# A minibinder against the tRNA-binding domain of phenylalanine–tRNA ligase

The target was the tRNA-binding domain of the phenylalanine–tRNA ligase beta subunit from Thermus thermophilus.

Target sequence: FPIPRGVVFARVLEAHPIPGTRLKRLVLDAGRTVEVVSGAENARKGIGVALALPGTELPGLGQKVGERVIQGVRSFGMALSPRELGVGEYGGGLLEFPEDALPPGTPLS

Starting binder sequence: MFRVELLVYRDYKEVIWRKTFNFTGGRRETYRDITIDVSLDEDGNLIVKVNGEERAKLPFPALGKEVSNAVDVGDRLLVEAKYKRL

Structure prediction before any mutation:
């Protein structure tokens, strides 16, 4: 069950609810600072996540991960659930790592 | 000349419906229980309504450029509009 190429470890530095939605704008350290939009309830400051960078192909999505504007916020990639990462069946929230599990930007593939 | 593409995403991420058309100032598209109306305001901005409620206003693009926005419409769905000036 190989992890898709283009997936890196990132820390959630900030998590800001987007008013009027169930989405959050996340500020991530992935070796450099990037922002993503996530609908996961467990997205919060102080966790590590698996980040699919733009260009990553995830089975089952029908397109490559990219940059998008969501609720007026530019999102640079996707934070992943265990199901999207291919390591489990849970897709209702993000795979959580300890904040210091790996250096930010470390490839997970 | 303007081109509009409308998309619906499931679970915020998976495209489950899309339609592209040349835009002449008004269009209604329906997918399942989602009705998307697009129109222009007086400044040429694209007004996007979902089920009768304005959810996005995309600025008039420069020639050859595209602007887009995806909006949360509930039930883990996004509606995205892309507005391009050809």
């Amino acid at each position: 069950f190989p992890i898709p190429r283009g997936v890196v470890f990132a820390r959630v530095l900030e998590a800001h609810p987007i008013p009027g939605t169930r989405l959050k704008r996340l500020v991530l350290d992935a070796g450099r600072t990037v922002e993503v939009v996530s609908g996961a309830e467990n997205a919060r400051k102080g966790i590590g996540v698996a980040l699919a960078l733009p260009g990553t192909e995830l089975p089952g999505l029908g397109q490559k991960v990219g940059e998008r504007v969501i609720q007026g916020v530019r999102s640079f990639g996707m934070a992943l659930s265990p199901r999207e990462l291919g390591v489990g069946e849970y897709g209702g929230g993000l795979l959580e790592f300890p904040e210091d599990a790996l250096p930010p930007g470390t490839p997970l593939s | 000349m303007f081109r509009v593409e409308l998309l619906v995403y499931r679970d915020y991420k998976e495209v489950i419906w899309r339609k592209t058309f040349n835009f002449t100032g008004g269009r209604r598209e329906t997918y399942r229980d989602i009705t998307i109306d697009v129109s222009l305001d007086e400044d040429g901005n694209l007004i996007v309504k979902v089920n009768g409620e304005e959810r996005a206003k995309l600025p008039f693009p420069a020639l050859g450029k595209e602007v887009s926005n995806a909006v949360d419409v509930g039930d883990r769905l996004l509606v995205e509009a892309k507005y391009k000036r050809l």

All structures and outcomes here were computed predictions, untested by experiment.

## Binder strands 2 and 7

The first design put isoleucine in place of the binder's Glu14 and histidine in place of its Asp72. Modelling indicated probably impaired binding relative to the parent, meaning the best design so far. Asp72, on strand 7, had hydrogen-bonded to the backbone of target Arg22; histidine packed against that residue but lost the bond, a plausible cost. On strand 2, Ile14 gave up a marginal contact, and binder Lys13 stopped packing against target Glu84.

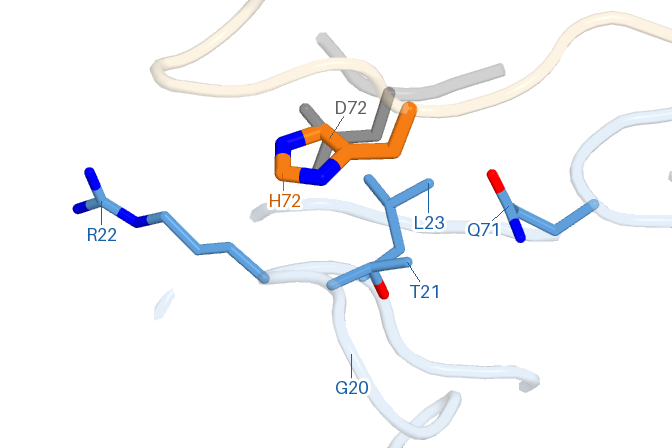
Histidine (orange) in place of Asp72 (gray), with target Thr21, Arg22, Leu23 and Gln71 in blue. Throughout, dashed lines are the polar contacts of just the one model drawn; only those that persist from model to model count as bonds in the text.

With glutamine in place of Val15 and proline in place of Ser68, the design behaved in prediction as a severely compromised binder. The original residues had only grazed the target, yet no reliable binding arrangement remained. Proline lacks an amide hydrogen and restricts the backbone, so it may have distorted strand 7 near its pairing with the target.

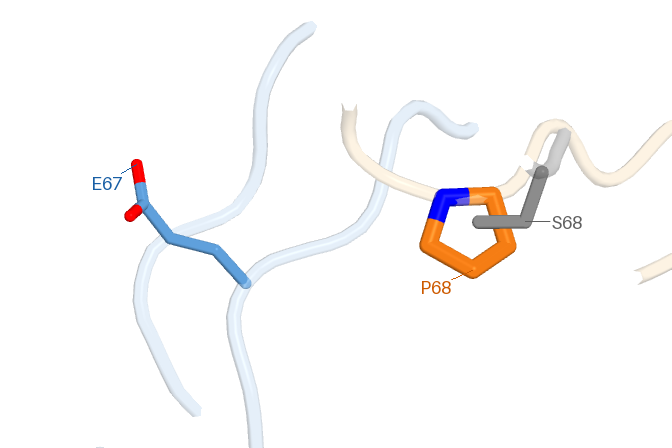
Proline in place of Ser68, with target Glu67 and the parent overlaid on the new pose.

For predicted binding, histidine in place of Lys13, serine in place of Glu14 and glutamate in place of Ala70 were together very harmful. Lys13 had formed a salt bridge with target Glu84, while Ala70 had rested against target Ile70. Removing a charge pair or pushing a carboxylate against a hydrophobic side chain could each explain why the binder's position became uncertain.

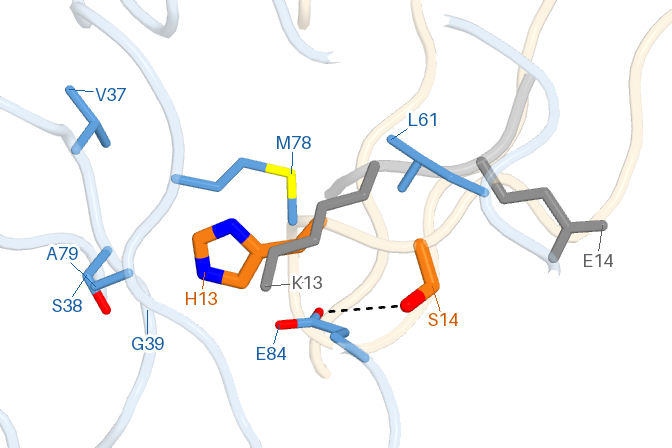
Histidine in place of Lys13 and serine in place of Glu14, with target Met78, Ala79 and Glu84.

With isoleucine in place of Lys13, asparagine in place of Val15 and leucine in place of Ser68, the target was expected to be bound far less well than by the parent. No dependable complex emerged. Isoleucine offered hydrocarbon for target Met78, but nothing to replace lysine's bonds to target Glu84 and the Ala79 backbone, which may have contributed.

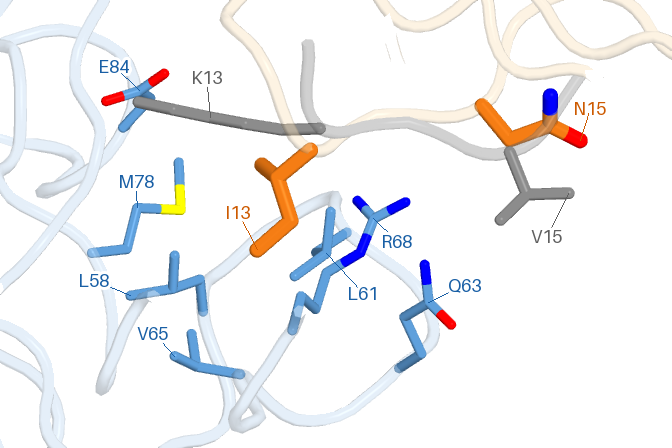
Isoleucine in place of Lys13 and asparagine in place of Val15, with target Leu61, Gln63, Met78 and Glu84.

## The binder loops beside target Arg22 and Leu23

Isoleucine in place of Val15, tyrosine in place of Arg76 and valine in place of Lys82 were flagged as giving tighter predicted binding than the parent. Arg76 had only brushed target Gly39, whereas tyrosine packed against target Arg22 and hydrogen-bonded to it. A neutral aromatic ring may have suited that cationic neighbour better than another arginine. Neither Ile15 nor Val82 made a lasting contact, although their β-branched side chains favor strands and might have steadied the binder. All three edits passed into the new parent, their contributions unresolved.

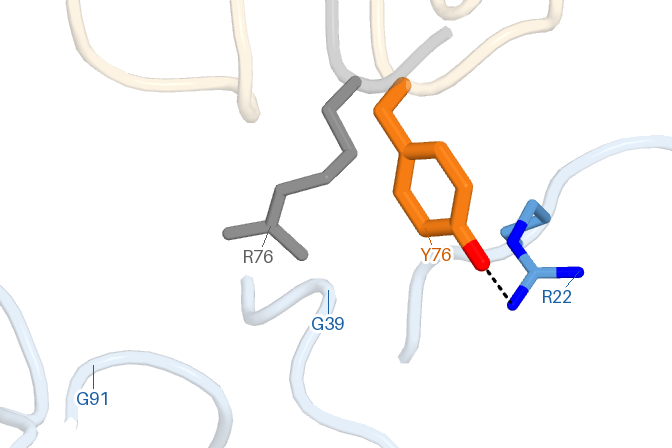
Tyrosine in place of Arg76, with target Arg22, Gly39 and Gly91.

For histidine in place of Lys13, asparagine in place of Asp72 and glutamine in place of Tyr76, modelling indicated greatly impaired binding. His13 still lay against target Met78 and Glu84 but formed no salt bridge. Asn72 retained only its backbone bond to target Gln71, and Gln76 let go of target Arg22. New contacts elsewhere, including a salt bridge from binder Asp11 to target Arg83, apparently did not compensate.

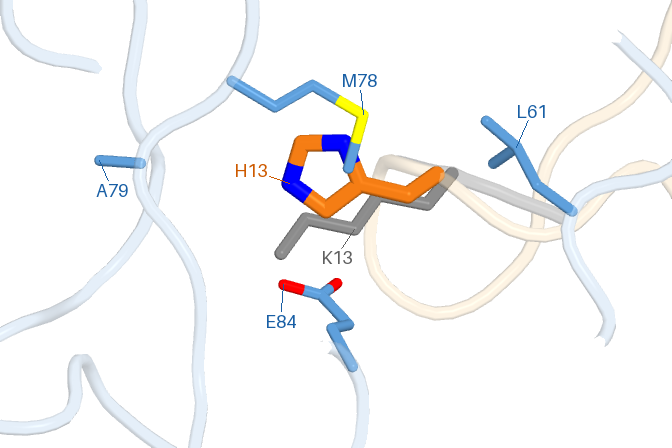
Histidine in place of Lys13, with target Leu61, Met78, Ala79 and Glu84.

The design with histidine in place of Tyr12, arginine in place of Lys13 and glutamate in place of Asn69 behaved as a much poorer binder in prediction. Arginine preserved the salt bridge to target Glu84 and bonded to the target's Ala79 backbone, so the cause may have lain elsewhere. His12 kept its contact with target Leu23 but lost Gly39. Glu69 lost the hydrogen bond to the backbone of target Gln71, and binder Val71 no longer packed against that residue, although binder Arg55 gained a bond to it.

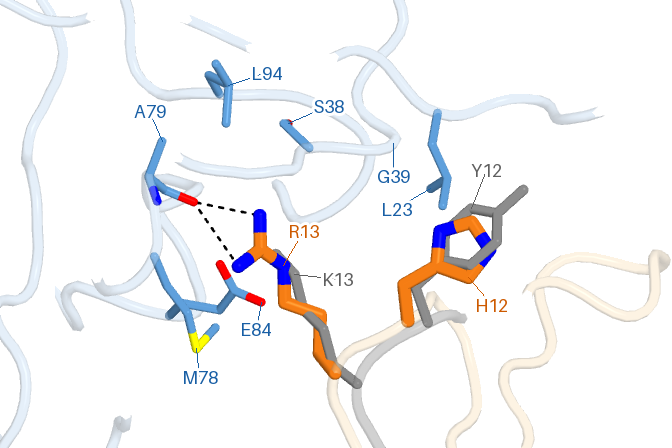
Arginine in place of Lys13 and histidine in place of Tyr12, with target Leu23, Gly39, Met78 and Glu84.

## The target strand from Arg68 to Ile70 and its surroundings

For modelled binding, glycine in place of Lys13 and isoleucine in place of both Asn69 and Val71 were highly damaging. The binder could no longer be placed with confidence. Glycine left no side chain to meet target Glu84, and Ile69 could not reproduce asparagine's hydrogen bonds to the backbone of target Gln71 and Gly72. These seemed likelier causes than the modest enlargement of Val71.

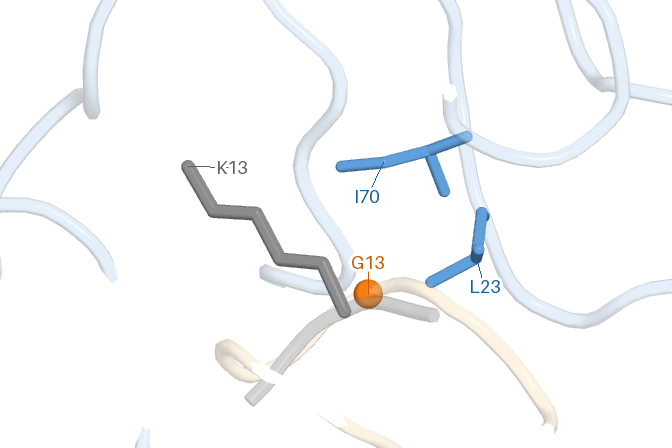
Glycine in place of Lys13, with target Leu23 and Ile70 and the parent overlaid on the new pose.

With glutamate in place of Tyr9, asparagine in place of Glu14 and phenylalanine in place of Ser68, the target was expected to be held far more weakly. Of the replaced residues, only Tyr9 had made a substantial contact, lying against target Arg68. Glutamate might in principle have paired with that arginine, but no convincing arrangement appeared. The missing ring or the new bulk at binder position 68 may have been responsible.

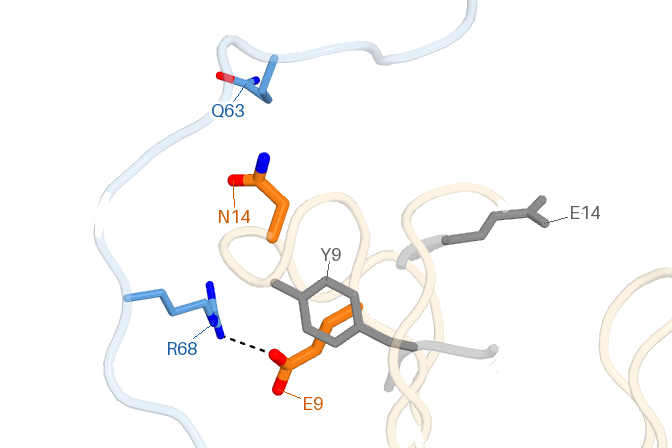
Glutamate in place of Tyr9 and asparagine in place of Glu14, with target Gln63 and Arg68.

Leucine in place of Ala70 and asparagine in place of Val71 were flagged as giving far looser predicted binding. Ala70 had paired backbone to backbone with target Val69 and Gln71, and binder Val71 had leaned on that glutamine. After the edits, the docking was undefined. Leucine may have crowded the closely paired chains, while asparagine is a poorer strand former than valine.

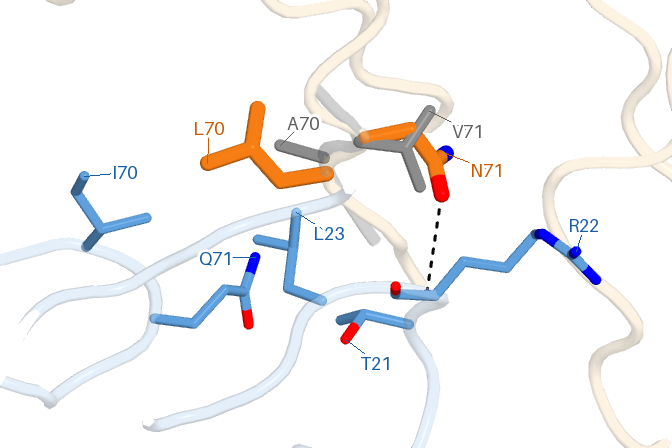
Leucine in place of Ala70 and asparagine in place of Val71, with target Ile70 and Gln71 and the parent overlaid on the new pose.

For valine in place of Ile16 and arginine in place of both Phe60 and Tyr76, modelling indicated essentially unaltered binding, and the parent was retained. Binder positions 16 and 60 had no persistent target contact before or after. Arg76 gave up tyrosine's interactions with target Arg22 and merely skimmed target Gly39 and Gly92. Those interactions therefore seemed dispensable, a caution against crediting the earlier gain to tyrosine alone.

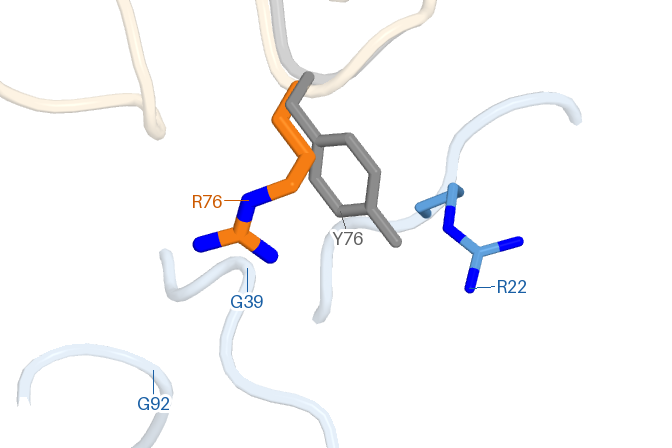
Arginine in place of Tyr76, with target Arg22, Gly39 and Gly92.

The design with histidine in place of Glu14, glutamine in place of Asn69 and leucine in place of Ala70 behaved in prediction as a greatly weakened binder. It had no well-defined position on the target. Glutamine's extra methylene may have carried its amide past the target backbone at Gln71 and Gly72, and leucine again demanded room beside target Ile70.

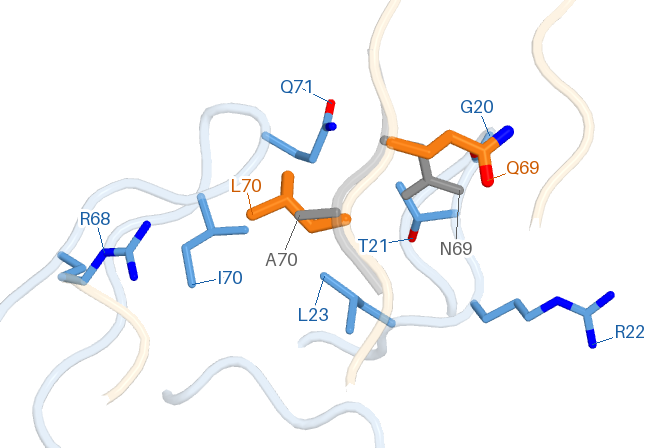
Leucine in place of Ala70 and glutamine in place of Asn69, with target Ile70 and Gln71 and the parent overlaid on the new pose.

For computed binding, valine in place of Leu6, methionine in place of Asn69 and isoleucine in place of Val71 were strongly detrimental. The complex was too uncertain for its contacts to be read. Methionine lacked the amide with which Asn69 had engaged the target backbone, a plausible cause, although Leu6, which had no steady target contact, might have mattered to the binder's fold.

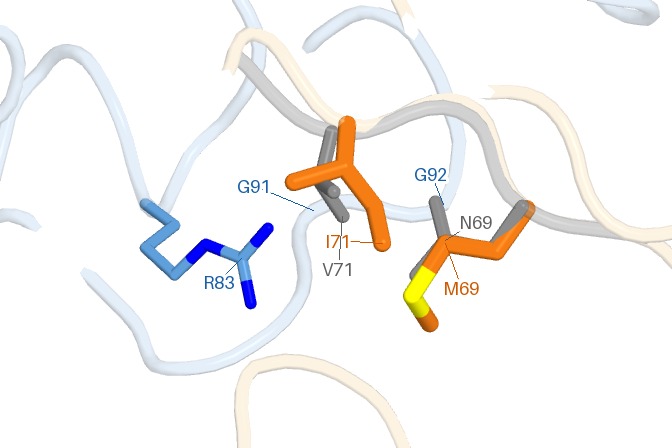
Methionine in place of Asn69 and isoleucine in place of Val71, with target Arg83, Gly91 and Gly92 and the parent overlaid on the new pose.

With phenylalanine in place of Tyr9 and aspartate in place of Asn69, the target was expected to be bound slightly better, and this design became the parent. Phe9 still rested on target Arg68, suggesting that the tyrosine hydroxyl was unnecessary. Aspartate, nearly the same shape as asparagine, kept the bonds to the backbone of target Gln71 and Gly72 and added packing against Gln71. Either edit could have supplied the small gain.

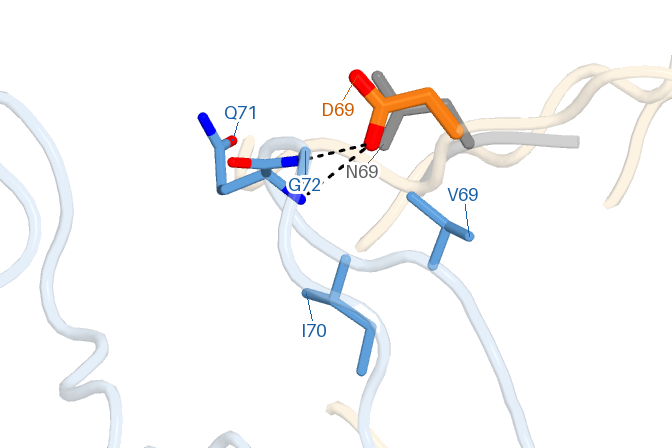
Aspartate in place of Asn69, with target Val69, Ile70, Gln71 and Gly72.

## Target Glu84 and the loop at Gln71 and Gly72

Tyrosine in place of Phe2, valine in place of Lys13 and glutamate in place of Asp69 were flagged as much looser in predicted binding. Binder position 2 stayed out of the interface. Val13 preserved the packing against target Leu61, Met78 and Glu84, but not the salt bridge. The longer Glu69 again missed the backbone of target Gln71. Retained packing and new contacts elsewhere, such as a bond from binder Tyr76 to target Glu41, apparently could not offset these polar losses.

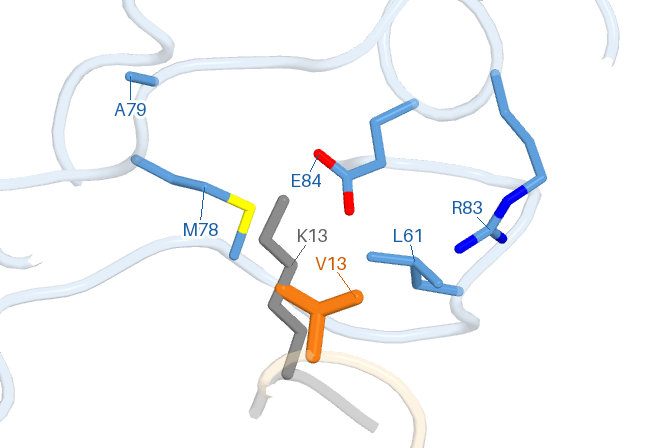
Valine in place of Lys13, with target Leu61, Met78 and Glu84.

For arginine in place of Gly26, glutamate in place of Pro59 and asparagine in place of Asp69, modelling indicated slightly improved binding, and all three edits were carried forward. The restored asparagine kept the bonds to the target backbone while giving up aspartate's packing against target Gln71. Neither Arg26 nor Glu59 touched the target consistently, so the contacts did not explain the gain.

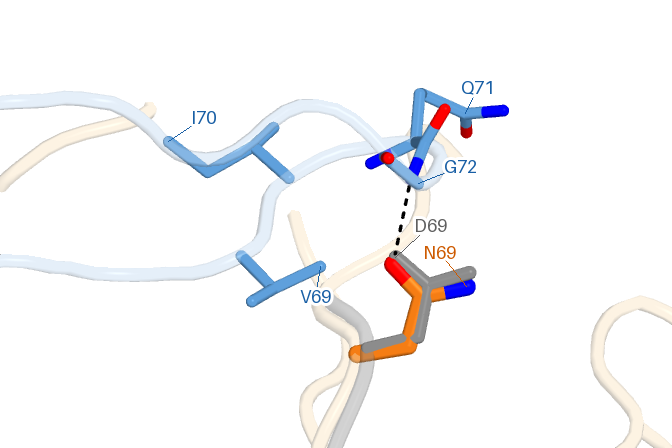
Asparagine in place of Asp69, with target Val69, Ile70, Gln71 and Gly72.

The design with glycine in place of Lys13, serine in place of Arg26 and isoleucine in place of Asn69 behaved as a far poorer binder in prediction. As in the earlier design combining Gly13 and Ile69, no trustworthy placement was found. Losing both the salt bridge to target Glu84 and the side-chain bonds to target Gln71 and Gly72 was the likeliest reason.

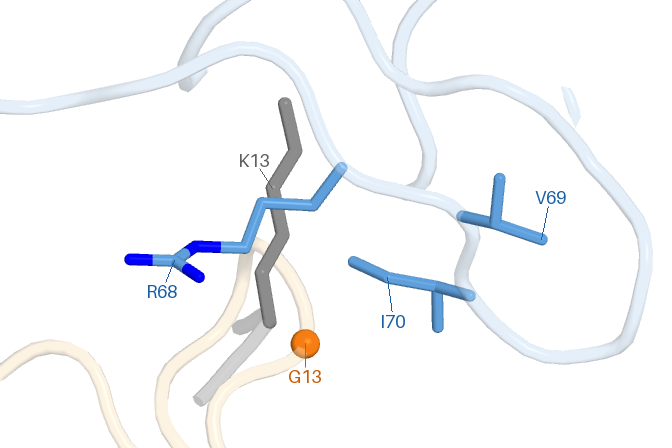
Glycine in place of Lys13, with target Arg68, Val69 and Ile70 and the parent overlaid on the new pose.

## The surface around target Leu23 and Ile70

For predicted binding, asparagine in place of Tyr12 and arginine in place of Asp72 were very harmful. Both original residues had packed against target Leu23, and without them the binder's orientation was unresolved. Asparagine was probably too small to cover what the ring had covered, while arginine brought a long, positive side chain near target Arg22, where aspartate had bonded to the backbone.

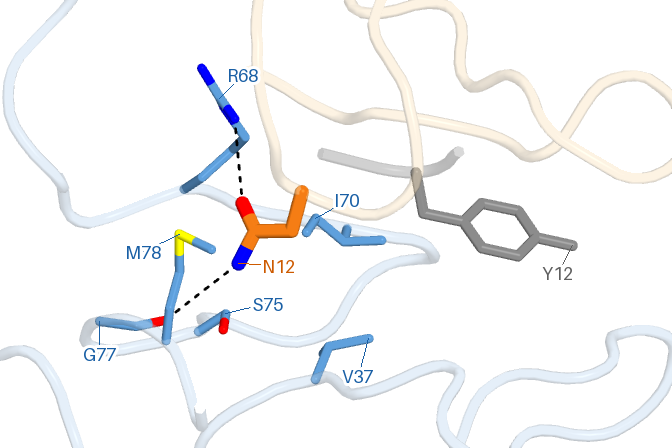
Asparagine in place of Tyr12, with target Val37, Ile70 and Met78 and the parent overlaid on the new pose.

With tryptophan in place of Phe9, valine in place of Ala70 and phenylalanine in place of Leu78, the target was expected to be bound much less well. No reliable complex was obtained. Each edit enlarged a residue already touching the target, Phe9 at target Arg68 and the others at target Ile70, so overcrowding was a reasonable inference.

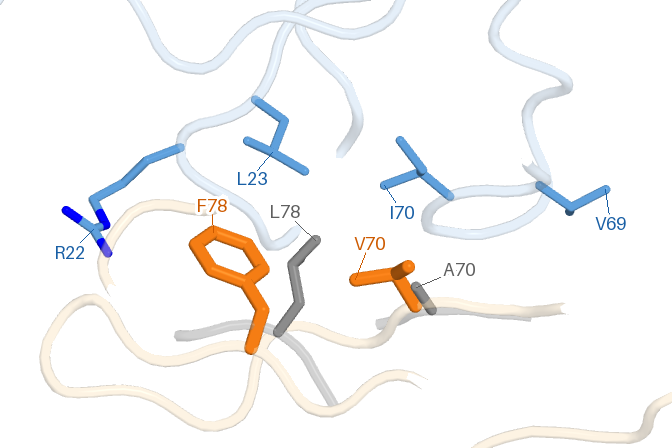
Valine in place of Ala70 and phenylalanine in place of Leu78, with target Leu23, Val69 and Ile70.

## The interface as a whole

The best design was the one that introduced Arg26 and Glu59 and restored Asn69, having inherited Phe9, Ile15, Tyr76 and Val82. It was predicted to bind far better than the starting binder, through a confidently modelled interface.

Final binder sequence: MFRVELLVFRDYKEIIWRKTFNFTGRRRETYRDITIDVSLDEDGNLIVKVNGEERAKLEFPALGKEVSNAVDVGDYLLVEAVYKRL

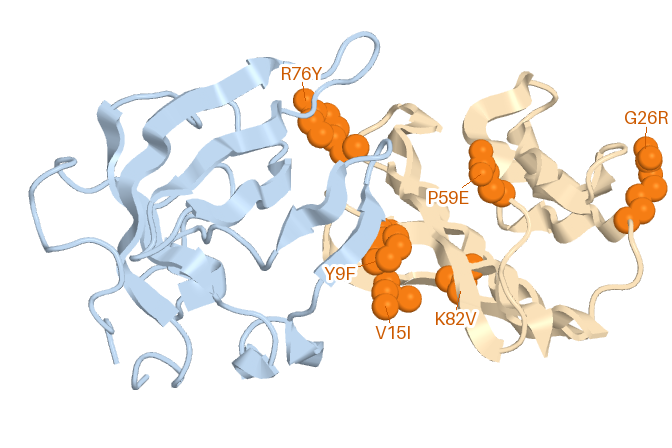
The final complex, with the target pale blue, the binder pale orange and side chains that differ from the start as orange spheres.

The predictions favored a binder whose strand 7 paired closely with target Val69 and Gln71. That meant a small alanine at binder position 70, sharing target Ile70 with binder Leu78, and a short, polar asparagine or aspartate at position 69 for the backbone of target Gln71 and Gly72. Binder Val71 lay against target Gln71, and binder Asp72 bonded to the backbone of target Arg22.

Beyond that strand, they favored lysine at binder position 13, long enough to lie along target Met78 and charged to meet Glu84; arginine kept those contacts, but appeared only in a design that fared far worse. Aromatic rings suited binder position 9, against target Arg68, and position 12, against target Leu23 and Gly39. Binder Glu80 also formed a salt bridge with target Arg68 in the final complex, while position 76 appeared more tolerant.

Because edits always came in groups, these preferences remained inferences. On that footing, the predictions favored avoiding proline in strand 7, extra bulk facing target Ile70, long or nonpolar side chains at binder position 69, and loss of the charges on binder Lys13 and Asp72.